# Fitting a minibinder's sheet to a PhoD-like protein

How does a binder grip a surface where greasy side chains lie among charged ones? This site, on a bacterial PhoD-like phosphatase N-terminal domain-containing protein, mixes leucine, phenylalanine and methionine with arginine, glutamate and exposed loop backbone. A partner has to cover nonpolar atoms without leaving polar groups cut off from hydrogen bonds.

The target sequence is: MTMFDLKRRRLVQAEGAGFLLPGLAPAVIASVKDRPQLTDGVQSGDLMGDRAMVWSRCDRPARMVVEWDTRSMFTNPRRLVSQLADAGSDFTARVELSGLPVDQAIFYRVQFEDAQTGVSSEPWLGHLRSEPS

The starting minibinder, 87 residues long, is: EIQVLAKEWIGDAWVIGVKFEDEFPIQVWTKDEEERKKLISWLKGKEVEVQPDSFAAKLSLEEIKEYIEKVAELFGYDGEIEIHPPQ

A model of the two together, with the target as the first chain:
Amino acid sequence: MTMFDLKRRRLVQAEGAGFLLPGLAPAVIASVKDRPQLTDGVQSGDLMGDRAMVWSRCDRPARMVVEWDTRSMFTNPRRLVSQLADAGSDFTARVELSGLPVDQAIFYRVQFEDAQTGVSSEPWLGHLRSEPS
Amino acid sequence: EIQVLAKEWIGDAWVIGVKFEDEFPIQVWTKDEEERKKLISWLKGKEVEVQPDSFAAKLSLEEIKEYIEKVAELFGYDGEIEIHPPQ
């Protein structure tokens, strides 16, 4: 049984990428394991004037990237990058959004980038309402 | 309010379609420039906003489904992608 399984694996690999799907399906599966994971979702709040905080936690050393805009298509996003989230911060990161226009929806998207590989997590899409003037 | 209609990793691209008011923007994140250019080329005649690692476009609900299926075909993605009708 074990020898048969080894022959089958070698045969599949020897037939090349075409048999393993031209779209690099094995690499897609491996890239899922290589992606940072958000362990506690994303929280936003601590609204004060034109400022807000965005907080998250990662499963590995990474930097949190936050982009925000008043448009849902992120026509002109502002981009912020946290300090490295690592064991020293229990893998938490936060950024302060500032210059928020008053009393409107603020759209944001959050990703972690692996500190060694640069591989990105899934984006988290969120929103908050800025304070009235 | 934002309502997520579909989201999925397809290849190295993250694709999300949402409903916002009467619009149905689709947003795509991919760091590979050649893939991004290819994916944008399928949006001829649409309003597209391009950023270094992403782009967004205004589509119809039916066009979101068609676009996601084309992206899946490009990457050889055979997983299930659910598209939820707007509420």

All structures and outcomes described here come from computation, and none has been measured in an experiment. The binder meets the target mainly through five strands, and each round mutates the best design so far and is compared with it.

## The fourth strand and the loop before it

The binder's Glu47 sits in a loop, just within reach of the target's Met73. What does E47M do? Predicted binding is reduced. Pairing two methionines looks reasonable, but the variant cannot be placed on the target with confidence, so there are no new contacts to explain the loss. Glu47 stays.

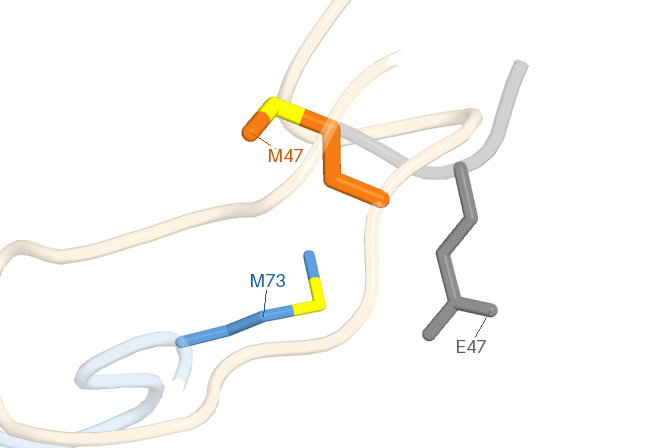
E47M is shown beside the target's Met73, with the old side chain in gray, the new one in orange and the target in blue. In every panel, a dashed line is a polar contact in that particular model; the discussion ignores those that don't recur across predictions.

How does E49V fare, nearby on the fourth strand? It is predicted to be harmful and is set aside. The binder's Glu49 rests against the target's Met73 and Thr75. Valine generally suits strands and nonpolar neighbors, yet this mutation alone leaves the binding arrangement uncertain and the cause unclear.

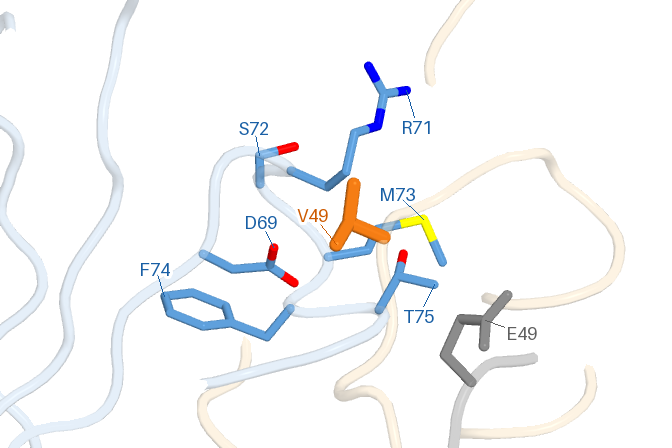
E49V is shown with the target's Asp69 and Arg71 through Thr75.

## The tryptophans and the second helix

What happens with W9H+G11I+W29T+K31R, spread over two strands and two loop positions? The combination is inferior by the score and is dropped. Beforehand, the binder's Trp9 covers the target's Arg35 and Glu122, while its Trp29 covers Arg109 and Pro123. Its Lys31 hydrogen-bonds to the backbone of the target's Gly118, and its Gly11 grazes Val28 and Arg35. Afterward, no reliable complex emerges. Losing two broad rings is a plausible cause, but no single mutation can be blamed.

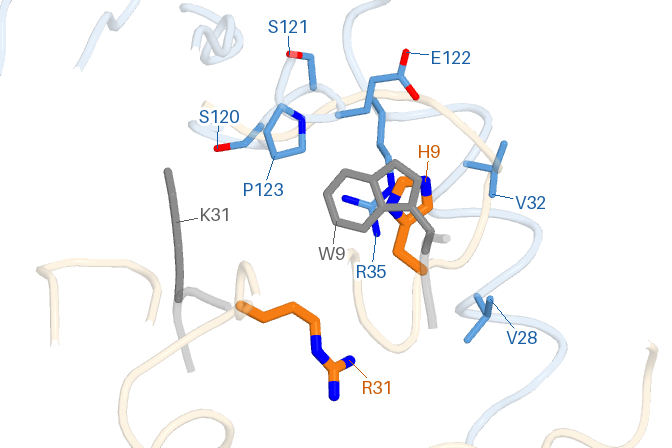
W9H+K31R is shown with target residues including Arg35, Ser120 and Glu122.

Does W14F, on the second strand, make a difference? It is expected to enhance affinity and is carried forward. Phe14 lies against the target's Glu122 and Pro123 as tryptophan did, but the binder shifts. Its Gln27 now reaches the target's Leu125, its Trp29 reaches Gln111, and its Gln51 bonds to the backbone of Phe74.

The binder's Lys58 also moves away from the like charge of the target's Arg71, while its Ile2 leaves Phe107 and its Gln27 loses a bond to the Ser72 backbone. The smaller ring may let the whole sheet settle more comfortably.

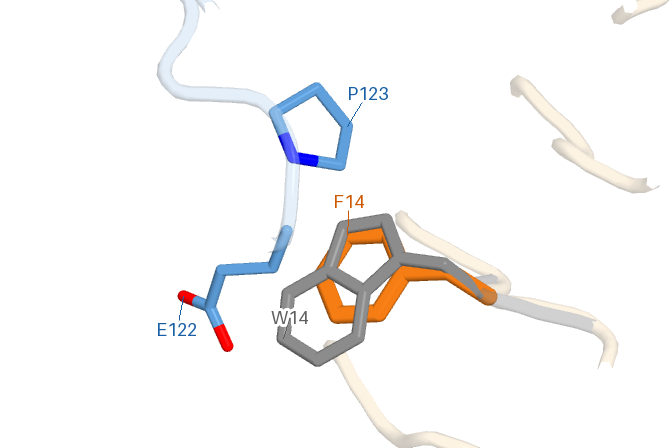
W14F is shown against the target's Glu122 and Pro123.

What about E69Q, in the binder's second helix? Predicted binding is greatly reduced, so Glu69 remains. The glutamate has no lasting contact with the target, yet its neutral counterpart leaves the binder without a dependable placement. The charge might matter to the fold or to longer-range attraction, but the contacts offer no explanation.

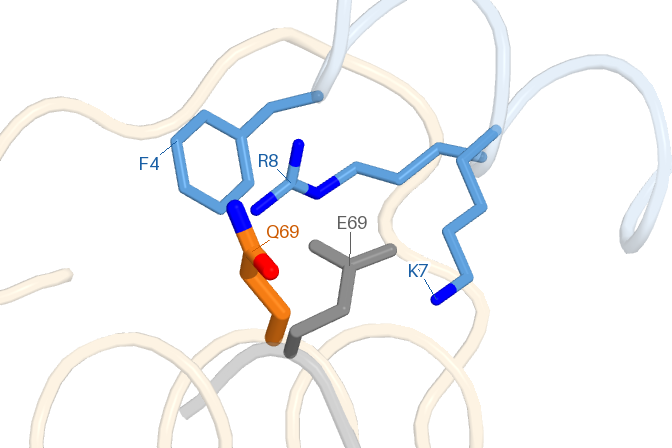
E69Q is shown with the target's Phe4, Lys7 and Arg8.

## The target's loops around Met73 and Glu122

What follows from P25I, on the binder's third strand? Predicted binding is greatly improved, and this becomes the best design so far. Proline only brushes the target's Ser72, whereas isoleucine nestles against both Ser72 and Met73 as the binder adjusts its position. The branched hydrocarbon probably fills space beside the methionine. It also restores the backbone NH that proline lacks, which may steady the strand.

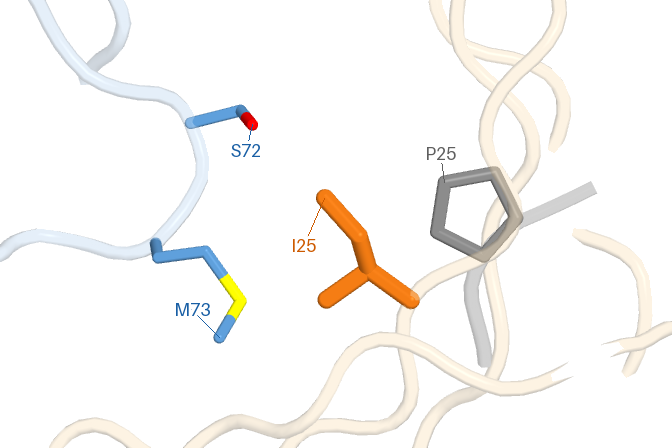
P25I is shown beside the target's Ser72 and Met73.

How does the fourth strand respond to Q51S? Predicted binding is essentially unchanged, and the mutation is not kept. Gln51 hydrogen-bonds to the backbone of the target's Phe74 and Thr75 and touches Pro77, while the shorter serine bonds to Arg109. In the shifted complex, the binder's Gln27 and Ser54 lose their own bonds to that arginine, and its Lys31 gains bonds to the target's Gly118 backbone and Ser120. The exchanges appear to cancel.

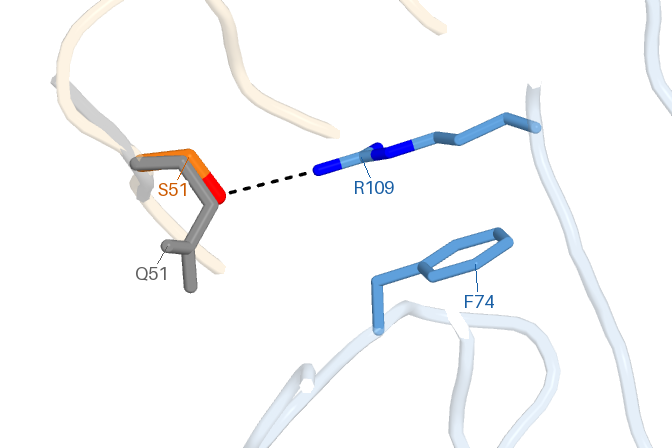
Q51S is shown with the target's Phe74 and Arg109.

On the first strand, what does W9F bring? It is predicted to be very harmful, and Trp9 stays. Phenylalanine still meets the target's Arg35 and Glu122, although the binder moves, so the contact partners alone do not explain the drop. Tryptophan's broader, more electron-rich ring may be the better surface for an arginine. The same substitution that helps at position 14 has the opposite effect here.

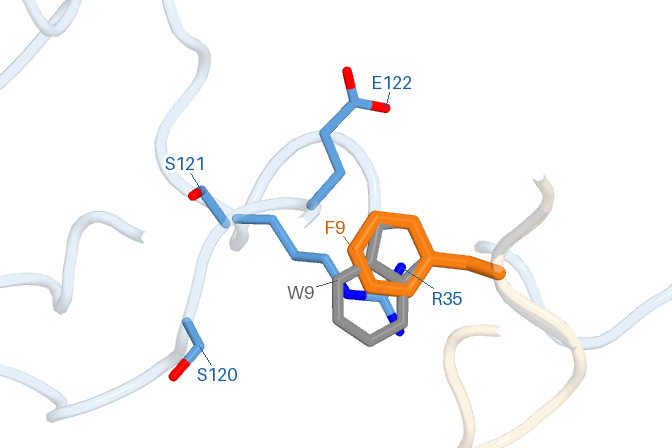
W9F is shown with the target's Arg35, Ser120, Ser121 and Glu122.

What if E47Y puts a ring in the loop before the fourth strand? This is expected to reduce affinity sharply and is discarded. Tyrosine makes fuller contact with the target's Met73 than glutamate does, but the binder shifts and its Gln27 loses a hydrogen bond to the target's Arg109. Since methionine also fares poorly here, the position may favor a charged, water-loving side chain over extra packing.

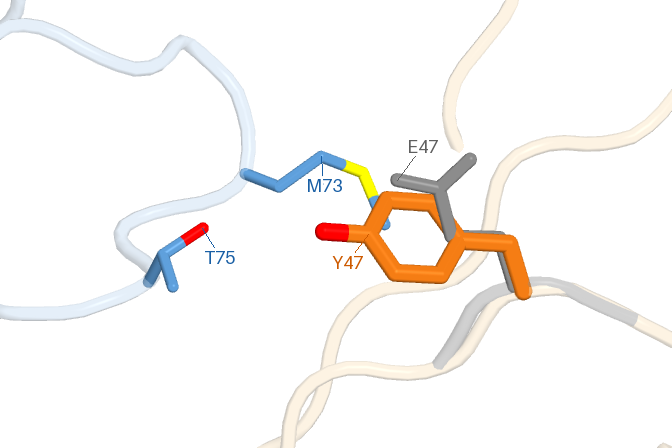
E47Y is shown beside the target's Met73 and Thr75.

One residue along, how does V48K behave? It is far inferior by the score, so valine is retained. Val48, on the fourth strand, makes only glancing contact with the target's Met73, and the lysine variant has no trustworthy docked position. Valine may be supporting the binder's own structure in a way that a flexible, charged side chain cannot.

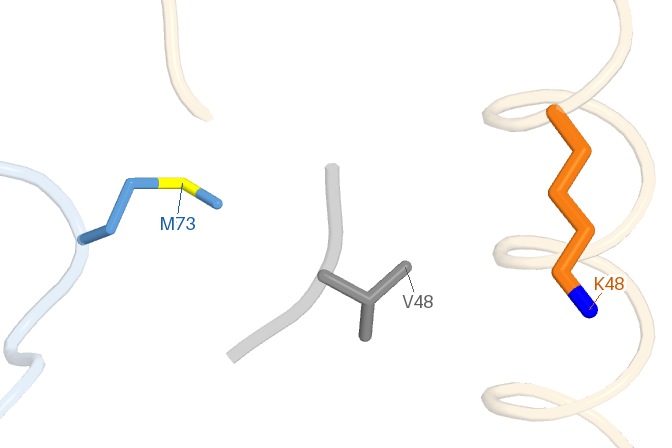
V48K is shown near the target's Met73.

Back on the third strand, what is the effect of I25F? Predicted binding is reduced, and Ile25 holds its place. Both side chains touch the target's Ser72 and Met73, though the binder repositions with phenylalanine. With the partners unchanged, shape is a possible reason: a compact aliphatic group may fit this loop better than a wide, rigid ring.

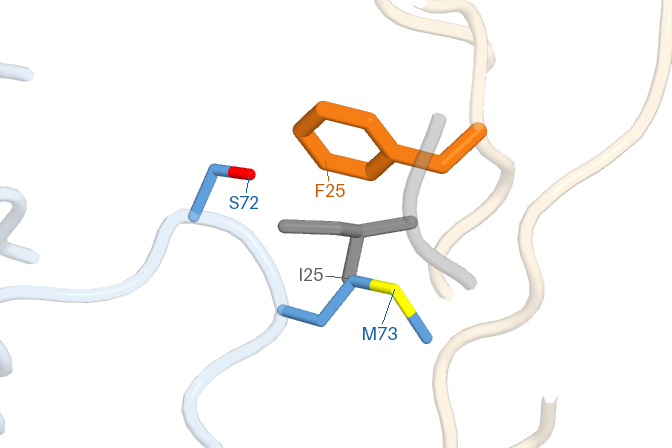
I25F is shown against the target's Ser72 and Met73.

## The middle of the sheet

The binder's Ile16, on the second strand, faces the target's Leu125. What does I16M change? It is predicted to be helpful and joins the best design so far. Methionine keeps the leucine contact, and its flexibility may allow the accompanying shift. The binder's Val18 now also reaches Leu125, its Ile2 regains the target's Phe107, and its Lys31 bonds to Ser120. These gains seem to outweigh the lost bond from its Gln27 to the target's Arg109.

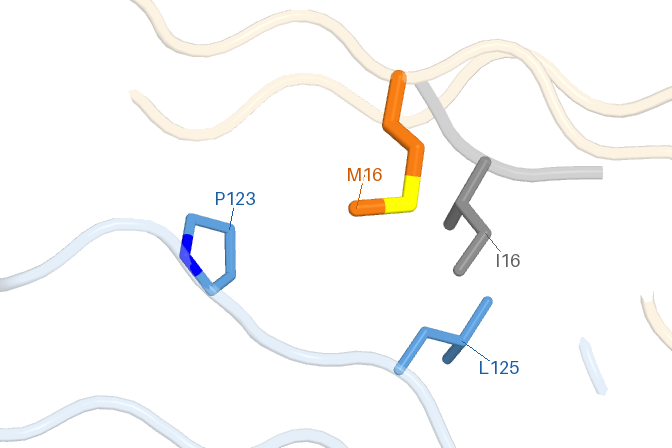
I16M is shown with the target's Pro123 and Leu125.

What comes of changing three strands together with F20A+Q27M+E49V+Q51N? The set is superior by the score, and all four mutations are carried forward. Ala20 gives up phenylalanine's contact with the target's Phe107 and only skims Ser72. Gln27, which by now bonds to the target's Ser72 backbone again, becomes a methionine lying against Phe74 and Leu125, a natural match for those nonpolar residues.

Val49 keeps glutamate's contacts with the target's Met73 and Thr75. Asn51 preserves the bond to the Phe74 backbone but lets go of Thr75 and Pro77. No one mutation can take the credit. E49V is unfavorable alone in the starting design, so either its effect depends on its surroundings or the other mutations cover its cost.

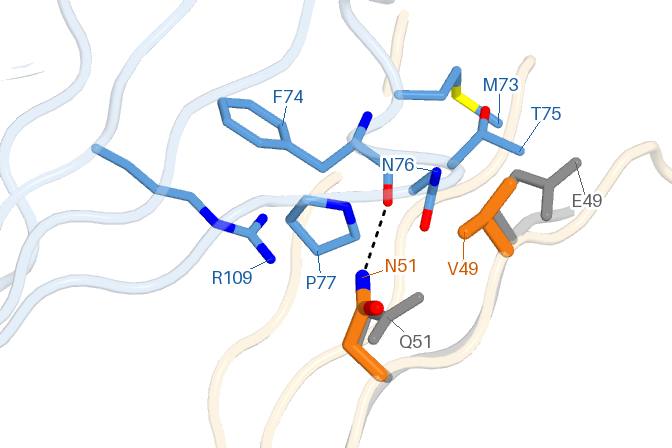
E49V+Q51N is shown with the target's Met73 through Pro77 and Arg109.

## Around the central patch

Does E8N, on the first strand, matter? It is predicted to be harmless but brings no clear gain, and it is not adopted. Neither side chain holds a steady contact with the target. As the binder shifts, its Glu1 meets the target's His127 and its Trp9 meets Ser121, perhaps offset by its Lys58 approaching the target's positive Arg71.

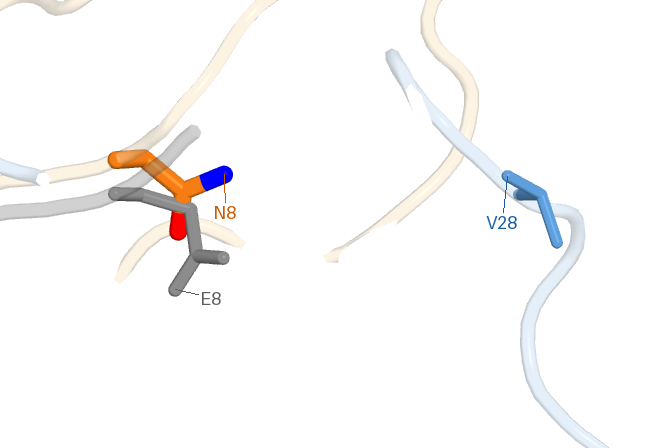
E8N is shown with the target's Val28.

How does the third strand take W29S? The mutation is expected to reduce affinity, so Trp29 stays. Tryptophan spans the target's Arg109 and Pro123, whereas serine scarcely reaches the proline. The binder moves, bringing its Trp9 to the target's Ser121 but taking its Met27 off Phe74. A broad ring probably provides both direct packing and support for neighboring contacts.

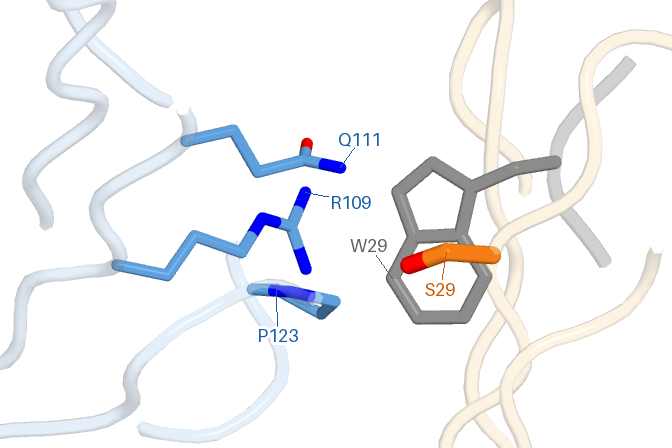
W29S is shown with the target's Arg109, Gln111 and Pro123.

What happens when I25V trims one carbon from the binder? Predicted binding is about the same, and isoleucine is kept. With some repositioning, valine holds the target's Met73 and loses Ser72. This suggests that a branched aliphatic group against the methionine supplies most of what the position offers.

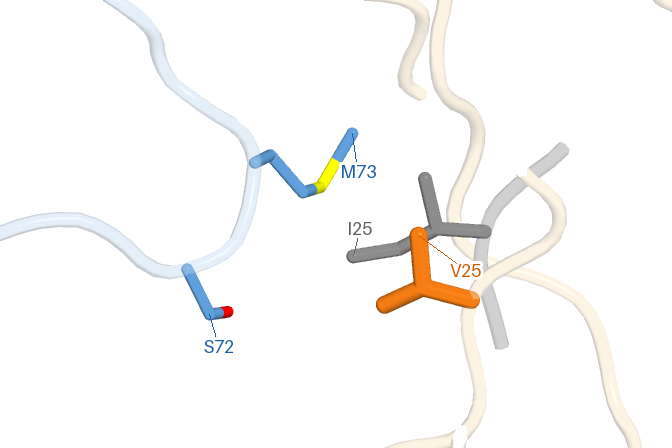
I25V is shown beside the target's Ser72 and Met73.

What does I81Y do in a loop near the binder's C-terminus? It leaves predicted binding roughly unchanged and is not taken up. Isoleucine only grazes the target's Arg9, and tyrosine finds no consistent partner in the shifted complex. The position seems to contribute little to the interface.

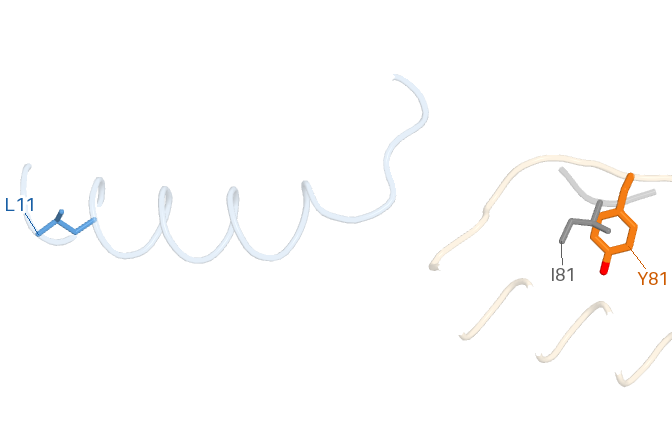
I81Y is shown with the target's Leu11.

## The interface as a whole

The best design overall carries W14F+I16M+F20A+P25I+Q27M+E49V+Q51N. Its predicted binding is greatly improved over the start, and its interface is modelled with confidence.

Its sequence is: EIQVLAKEWIGDAFVMGVKAEDEFIIMVWTKDEEERKKLISWLKGKEVVVNPDSFAAKLSLEEIKEYIEKVAELFGYDGEIEIHPPQ

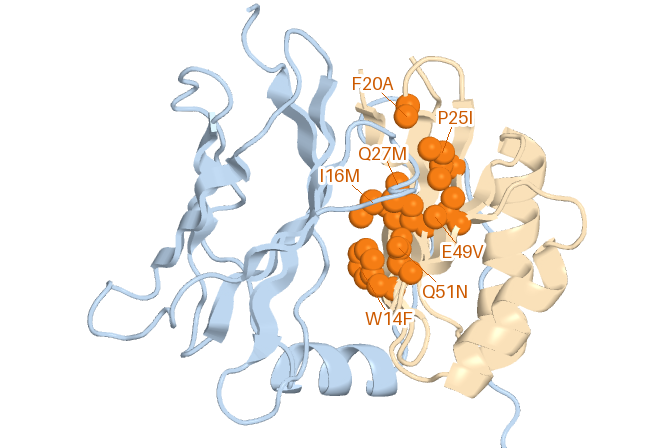
The whole final complex is shown with the target in pale blue, the binder in pale orange and the side chains that differ from the start as orange spheres.

The predictions favor a sheet with a nonpolar center. The binder's Ile2, Met16, Val18 and Met27 gather around the target's Leu125, with Ile2 extending to Phe107 and His127, and Met27 to Phe74. Against the target's Met73, they favor isoleucine or valine at binder position 25, accompanied in the best design by Val49, Ala56 and Lys58. Ring size depends on the site: tryptophan is preferred at binder positions 9 and 29, against the target's Arg35 and Arg109, and phenylalanine at position 14, against Glu122 and Pro123.

Polar partners complete the modelled interface. The binder's Lys7 forms a salt bridge with the target's Glu122, its Lys31 bonds to the Gly118 backbone and Ser120, its Asn51 to the Phe74 backbone, and its Ser54 to Arg109, though their separate contributions are not established.

The predictions argue against shrinking the binder's Trp9 or Trp29, placing proline or phenylalanine at position 25, or replacing Glu47 with methionine or tyrosine. They also favor keeping the binder's Val48 nonpolar and its Glu69 charged, even though these residues make little or no contact with the target.